User: The target is the small subunit of nitrite reductase (NAD(P)H).

Target sequence: MNTHVKTPVWIDVGAVTDVPRRGARRVPSPQGDIAIFRTGDGDVFALMDKCPHKGGPLSEGIVHGRAVTCPLHAWNIDLATGEAMGADKGKGCAPVVALRVEDGRLLLSLDGNL

Starting minibinder: GIKELVKRIKKFAEKNVGKKLDEKKLEKYLKRKFPSVEDAEEFFENLVKRFEKAYYLEKNGEISESYKINKKIAYNILYRIVKEVEKINQ

A model of the two together, with the target as the first chain:
């Protein structure tokens, strides 16, 4: 019996095309909801779906460029880093979730050490 | 550019929130919050699309709880921008 294994586990959570361009898709997980964003040029990013300010659901925000505007207080969050941008820089960060694209599929790693 | 975007947002906020925004404060807000005018324009177009989708669904009788929630979310974002702009000193 394996009593201890610390390895990244990649989970297929759907097709890239399930995420609308300039939009997002929410994926439930044991660590909380994850937001997967797709930019206008097709790049994808994953953040914990919780704005660092007051916990707004980033997946419901407005995607623009490589950022999302949170629906509660309009903070702009960098999709690549999860960091607040512009006038809110340095005030908080949404944790980045490891994401890979393989054969048009979205793979997430739900290891909290990422 | 930025002047046209400012006028469009001001008009949109007046229509949808009922608040008149000072153009100089709004311009300052946009420059502080967005890395470029192009990014701010993309933001605004996407925000408008959420309002326009709500209008289309109402016109075609397709009102749902999901639609009402999405309209409220878009309104809350616009309302917050209005409040942040009002806080700016000139």

Model: All structures and binding outcomes here are computed, not measured.

User: Could E42Q give the binder a tighter hold on the target?

Model: No, the predicted hold stays similar. In helix 3, E42 forms a salt bridge with target R22. Glutamine loses it but still packs against target R22 and H64 and hydrogen-bonds to the G65 backbone, so the charge seems dispensable. The starting sequence remains the working design, which changes only when a variant improves on it.

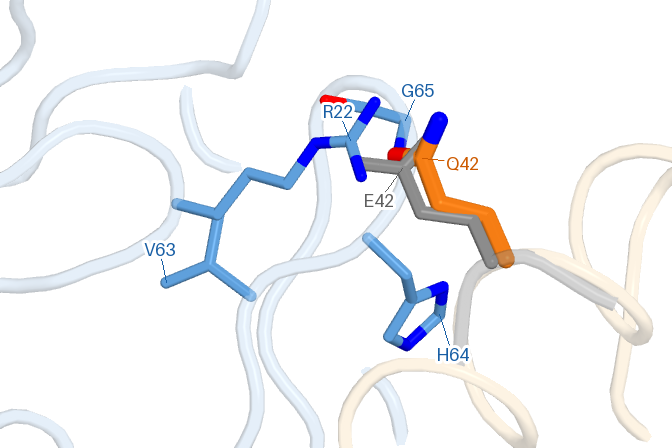
E42Q beside target R22, H64 and G65, with the old side chain gray, the new one orange and target residues blue. These views use one predicted model apiece and draw its polar contacts as dashes; a bond that most other predictions lack is treated as absent in the text.

User: Is the effect of D39Y on affinity positive, negative, or null?

Model: Strongly negative, by prediction. D39, in helix 3, rests against target H64 and hydrogen-bonds to both it and the G65 backbone. The variant cannot be placed reliably on the target, perhaps because a bulky ring cannot reproduce those close polar contacts.

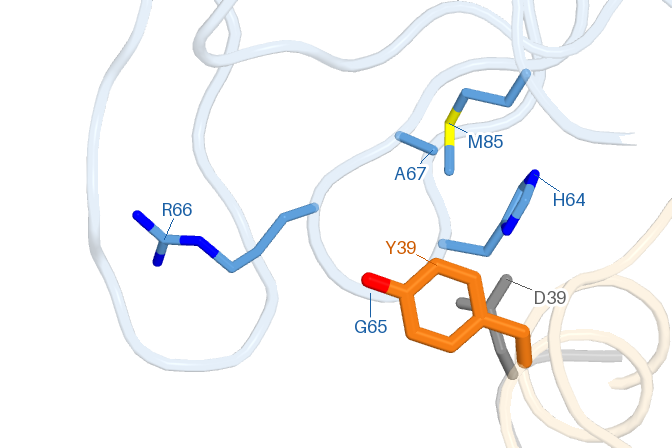
D39Y with target H64, G65 and M85.

User: Is D39H harmful or helpful?

Model: Very harmful, the predictions suggest. Histidine can form hydrogen bonds, yet again no dependable complex emerges. Aspartate's small size, its charge or both may matter beside target H64.

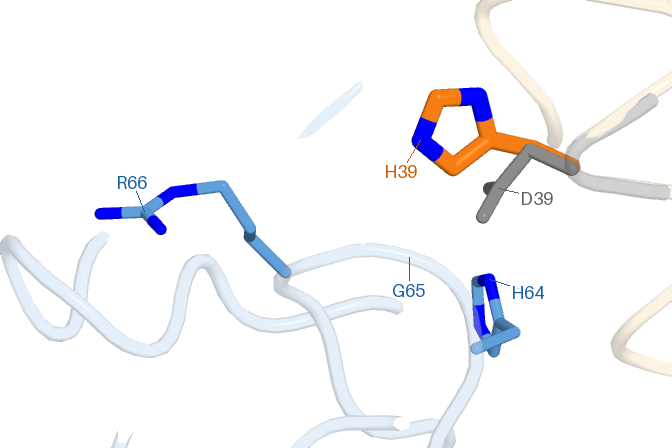
D39H near target H64, G65 and R66.

User: Good or bad for binding: A54I?

Model: Neither, as modelled. This helix 3 position has no lasting target contact with either side chain. Elsewhere, binder K33 gains a hydrogen bond to the target's A74 backbone and binder I73 reaches target P71, while binder R32 loses its backbone bond to target A87.

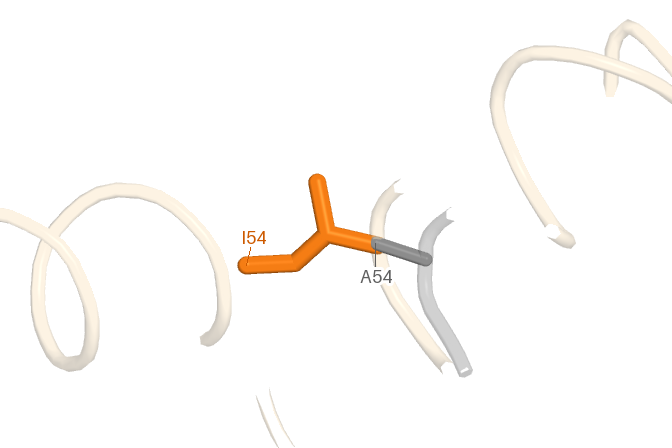
A54I, with no target residue close enough to show.

User: Could F34G tighten the hold?

Model: No, a far looser hold is predicted. F34, in the loop between helices 2 and 3, lies against target H64. Glycine leaves the binding arrangement uncertain, plausibly because it removes that packing and makes the loop floppier.

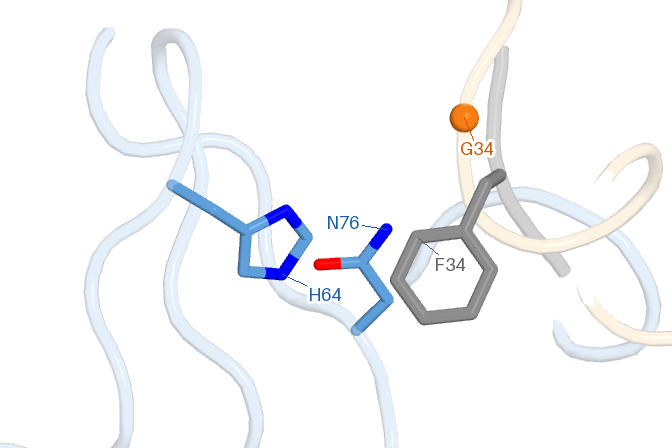
F34G beside target H64 and N76.

User: Is the effect of F43Y positive, negative, or null?

Model: Negative, with a large computed loss. F43, in helix 3, nestles against target I62, H64 and T69. Tyrosine adds only a hydroxyl, yet the binder has no clear placement, suggesting that this patch lacks room or a partner for that polar group.

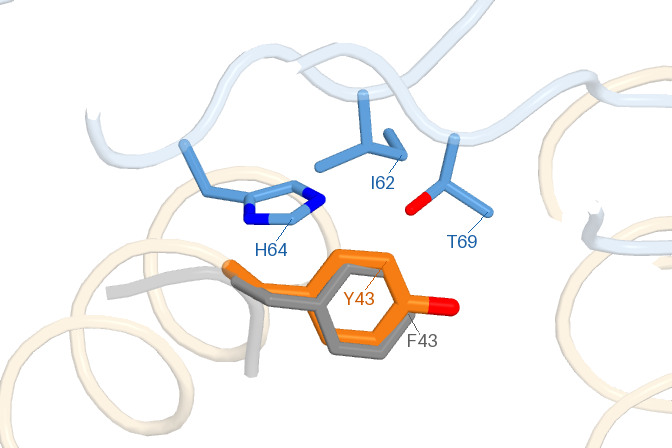
F43Y among target I62, H64 and T69.

User: Does I73V harm or help?

Model: It helps predicted binding. In helix 4, I73 touches target E60. Valine keeps that contact and adds target P71, while binder I77 gains target T69. The shorter side chain may let the helix settle closer. I73V enters the working design.

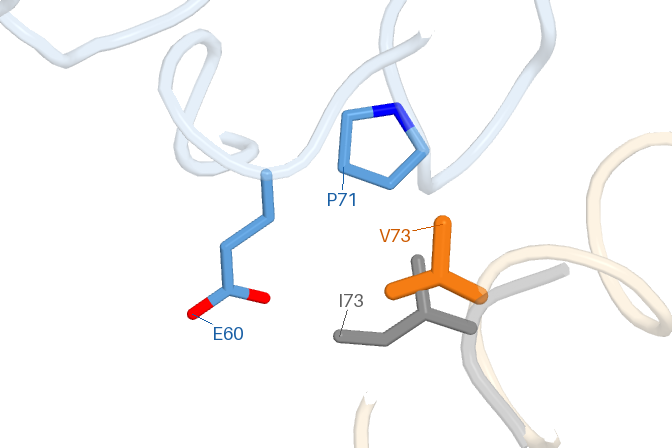
I73V next to target E60 and P71.

User: Is F34V good or bad for binding?

Model: Bad, according to the prediction. Valine only grazes target H64, probably lacking the ring's reach. Binder N46 gains contacts with target I62 and the R22 backbone, apparently too little to compensate, so F34 stays.

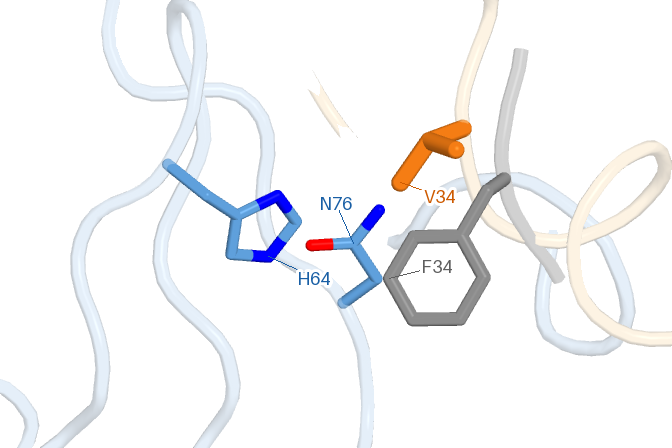
F34V with target H64 and N76.

User: Could F43Y, L47F and N76D together give a tighter hold?

Model: No, the modelled hold is much looser, with no trustworthy structure. Beforehand, binder F43 and L47 both touch target I62, and binder N76 in helix 4 skims target P71. F43Y alone is already damaging and could explain this, leaving the other mutations unjudged.

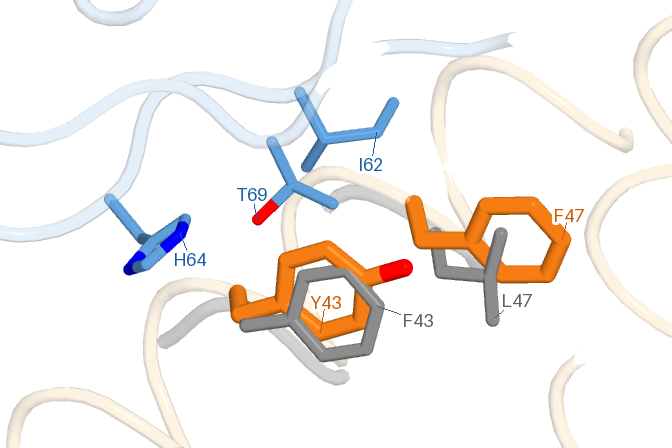
F43Y and L47F near target I62, H64 and T69.

User: Is N46Q positive, negative, or null for affinity?

Model: Positive, as computed. In helix 3, N46 hydrogen-bonds to the target's V63 backbone, whereas the longer glutamine packs against target R22 and I62. Binder K33 also gains a hydrogen bond to the target's A74 backbone, and binder K49 no longer sits near target R22. Better packing and less repulsion between positive charges may outweigh the lost bond. N46Q joins I73V in the working design.

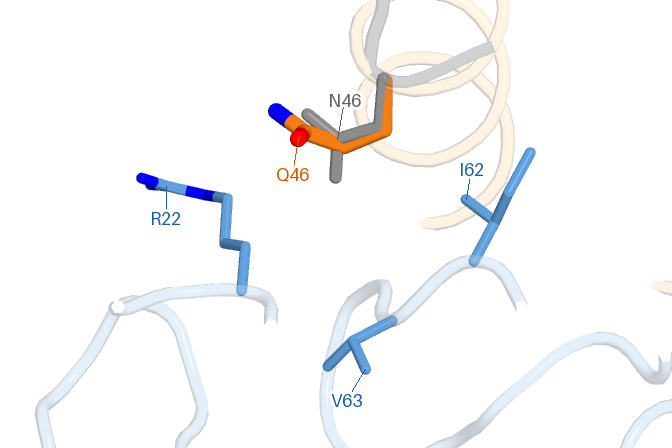
N46Q beside target R22, I62 and V63.

User: Is combining K33I, F43P and V73I harmful or helpful?

Model: Severely harmful in the prediction, which yields no reliable complex. Isoleucine cannot keep the salt bridge from K33, in helix 2, to target D88. Proline removes the F43 ring and may distort helix 3, and V73I reverses an earlier gain. Their shares cannot be separated.

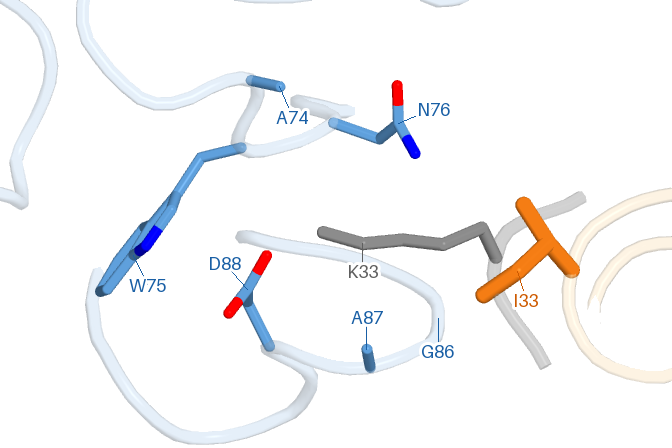
K33I with target A74, N76 and D88.

User: Good or bad for binding: R80W?

Model: Neither good nor bad, by prediction. Like arginine, tryptophan at this helix 4 position lies against target H73 and A74. It adds a hydrogen bond to the H73 backbone without evident benefit, and is not kept.

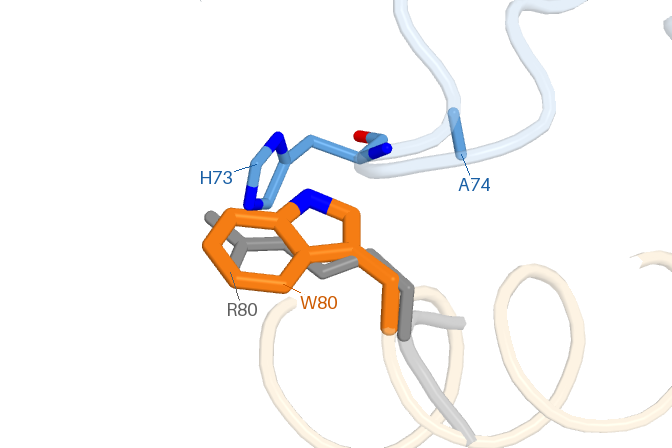
R80W next to target H73 and A74.

User: Could I77H make the binder hold more tightly?

Model: No, the expected hold is far looser. Both side chains reach from helix 4 to target I62, T69 and P71, so the contacts alone don't explain it. Burying a polar ring against this largely nonpolar patch may be costly.

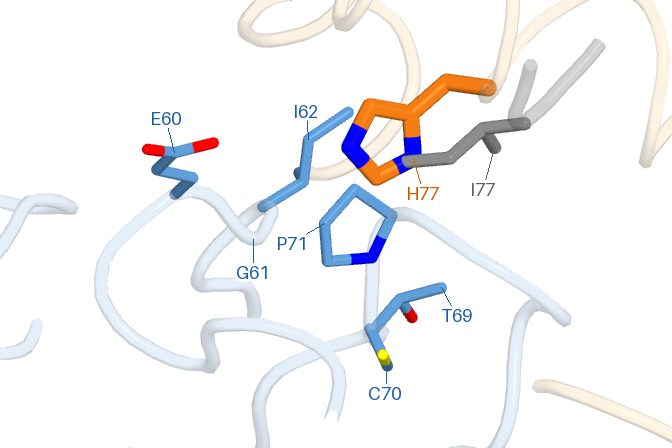
I77H among target I62, T69 and P71.

User: Is the effect of D39E positive, negative, or null?

Model: Negative for modelled affinity. Glutamate retains the charge and the hydrogen bond to target H64, but merely touches target G65 instead of bonding to its backbone. Aspartate's shorter reach seems to matter.

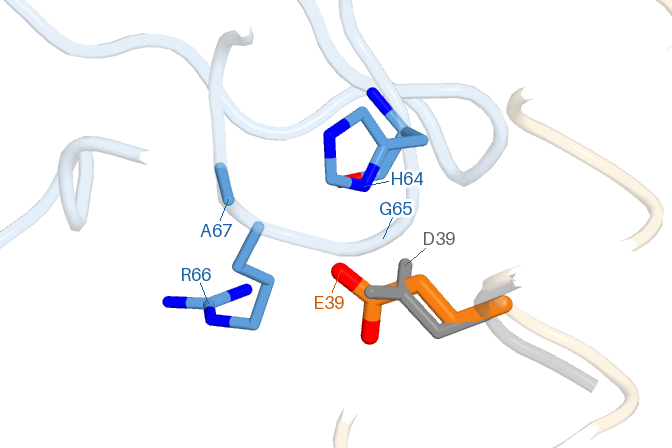
D39E beside target H64 and G65.

User: Are P35G, D39I and F43Y together harmful or helpful?

Model: Very harmful to predicted binding, and the binder's placement is unresolved. Loop residue P35 only brushes target M85 beforehand. D39I removes a hydrogen-bonding group and F43Y repeats a damaging mutation, making them likelier causes, though this variant isolates neither.

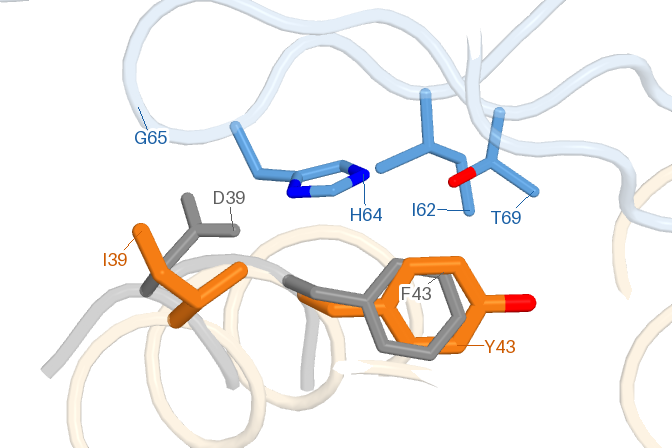
F43Y and D39I with target I62, H64, G65 and T69.

User: Good or bad for binding: I69T, K72R and R80Q together?

Model: Good, as predicted. All three sit in helix 4. Binder K72 has no stable target contact, while R72 forms a salt bridge with target E60. Binder position 69 still touches E60, and Q80 preserves packing against target H73 and A74. The salt bridge is a plausible contributor, but no mutation is tested alone. All three enter the working design.

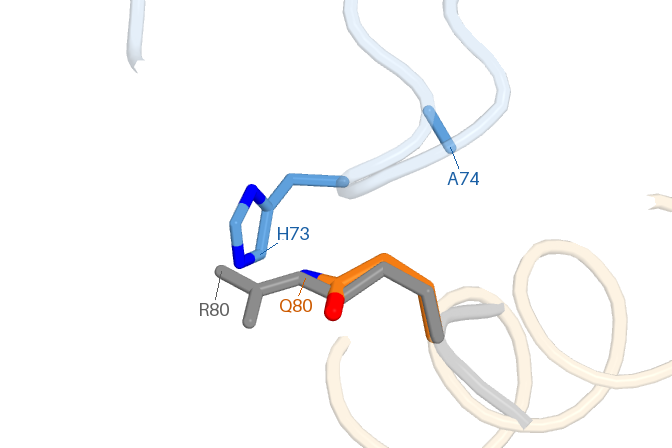
R80Q near target H73 and A74.

User: Could K7R strengthen the hold?

Model: No, the computed hold stays similar. This helix 1 mutation conserves the charge, and neither side chain steadily contacts the target.

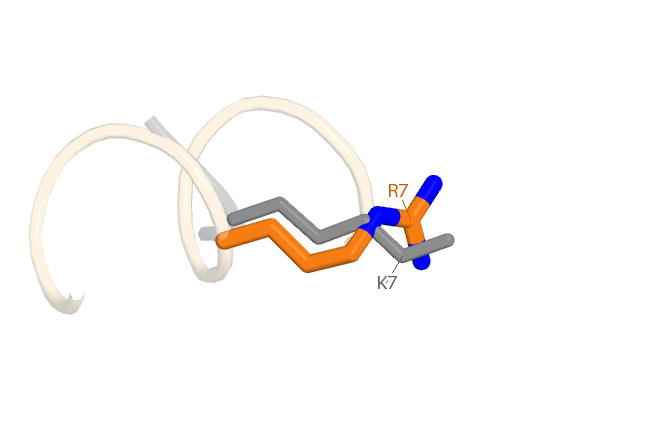
K7R, with no target residue near enough to draw.

User: Is the effect of I77L on affinity positive, negative, or null?

Model: Essentially null, as modelled. Leucine keeps the packing against target I62, T69 and P71 and adds A74, while binder R32 loses its backbone bond to target A87. Either aliphatic shape seems to fit, and I77 stays.

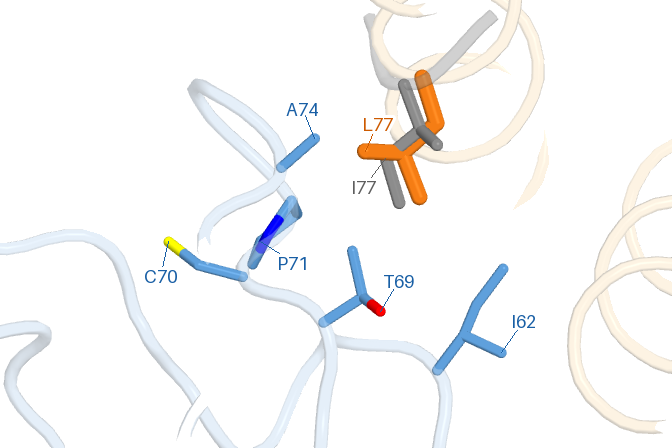
I77L among target I62, T69, P71 and A74.

User: Is the combination of F12Y, D39I and F43I harmful or helpful?

Model: Greatly harmful in the prediction, with no convincing bound arrangement. F12, in helix 1, has no persistent target contact beforehand. Losing both the D39 hydrogen bonds and the F43 ring around target H64 is the likelier explanation, although the effects are not separated.

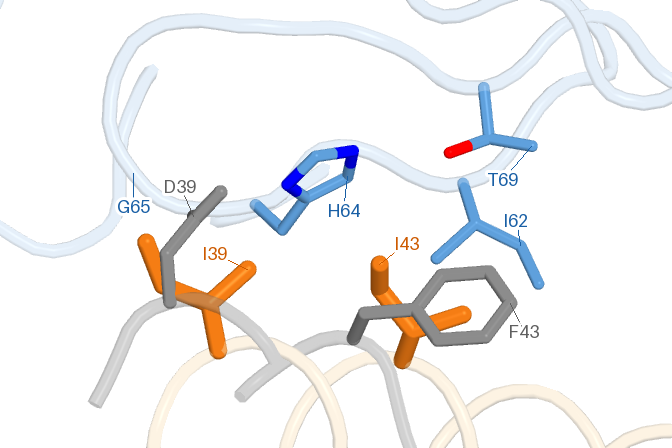
F43I and D39I beside target I62, H64, G65 and T69.

User: Which design comes out best overall?

Model: The working design carrying N46Q, I69T, K72R, V73 in place of I73, and R80Q. It is predicted to bind far better than the start, with a confidently modelled interface.

Final sequence: GIKELVKRIKKFAEKNVGKKLDEKKLEKYLKRKFPSVEDAEEFFEQLVKRFEKAYYLEKNGEISESYKTNKRVAYNILYQIVKEVEKINQ

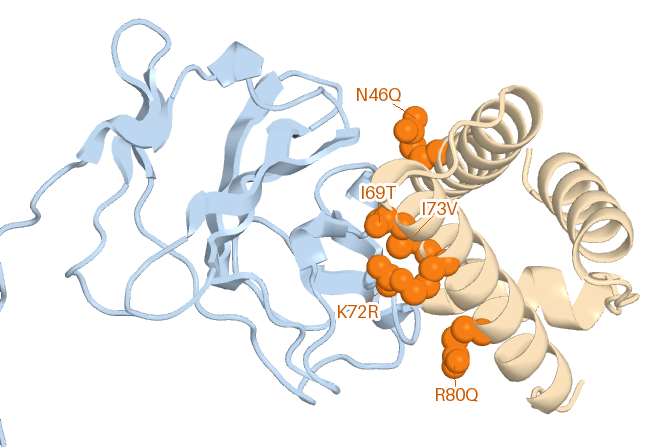
The final complex, with the target pale blue, the binder pale orange and side chains that differ from the start as orange spheres.

User: What does this target want from a binder?

Model: The predictions favor a close fit around target I62, H64, G65, T69 and P71. On the binder, that means aspartate at 39 for hydrogen bonding, phenylalanines at 34 and 43 for packing, and isoleucine or leucine at 77. They also favor a compact valine at 73 and a glutamine at 46 that reaches target R22 and I62. Arginine at 72, facing target E60, is supported only together with threonine at 69 and glutamine at 80.

Binder positions 7, 42, 54 and 80 tolerate the mutations tried. The predictions argue against longer or bulkier side chains at 39, small ones at 34, an added hydroxyl at 43 and a polar ring at 77.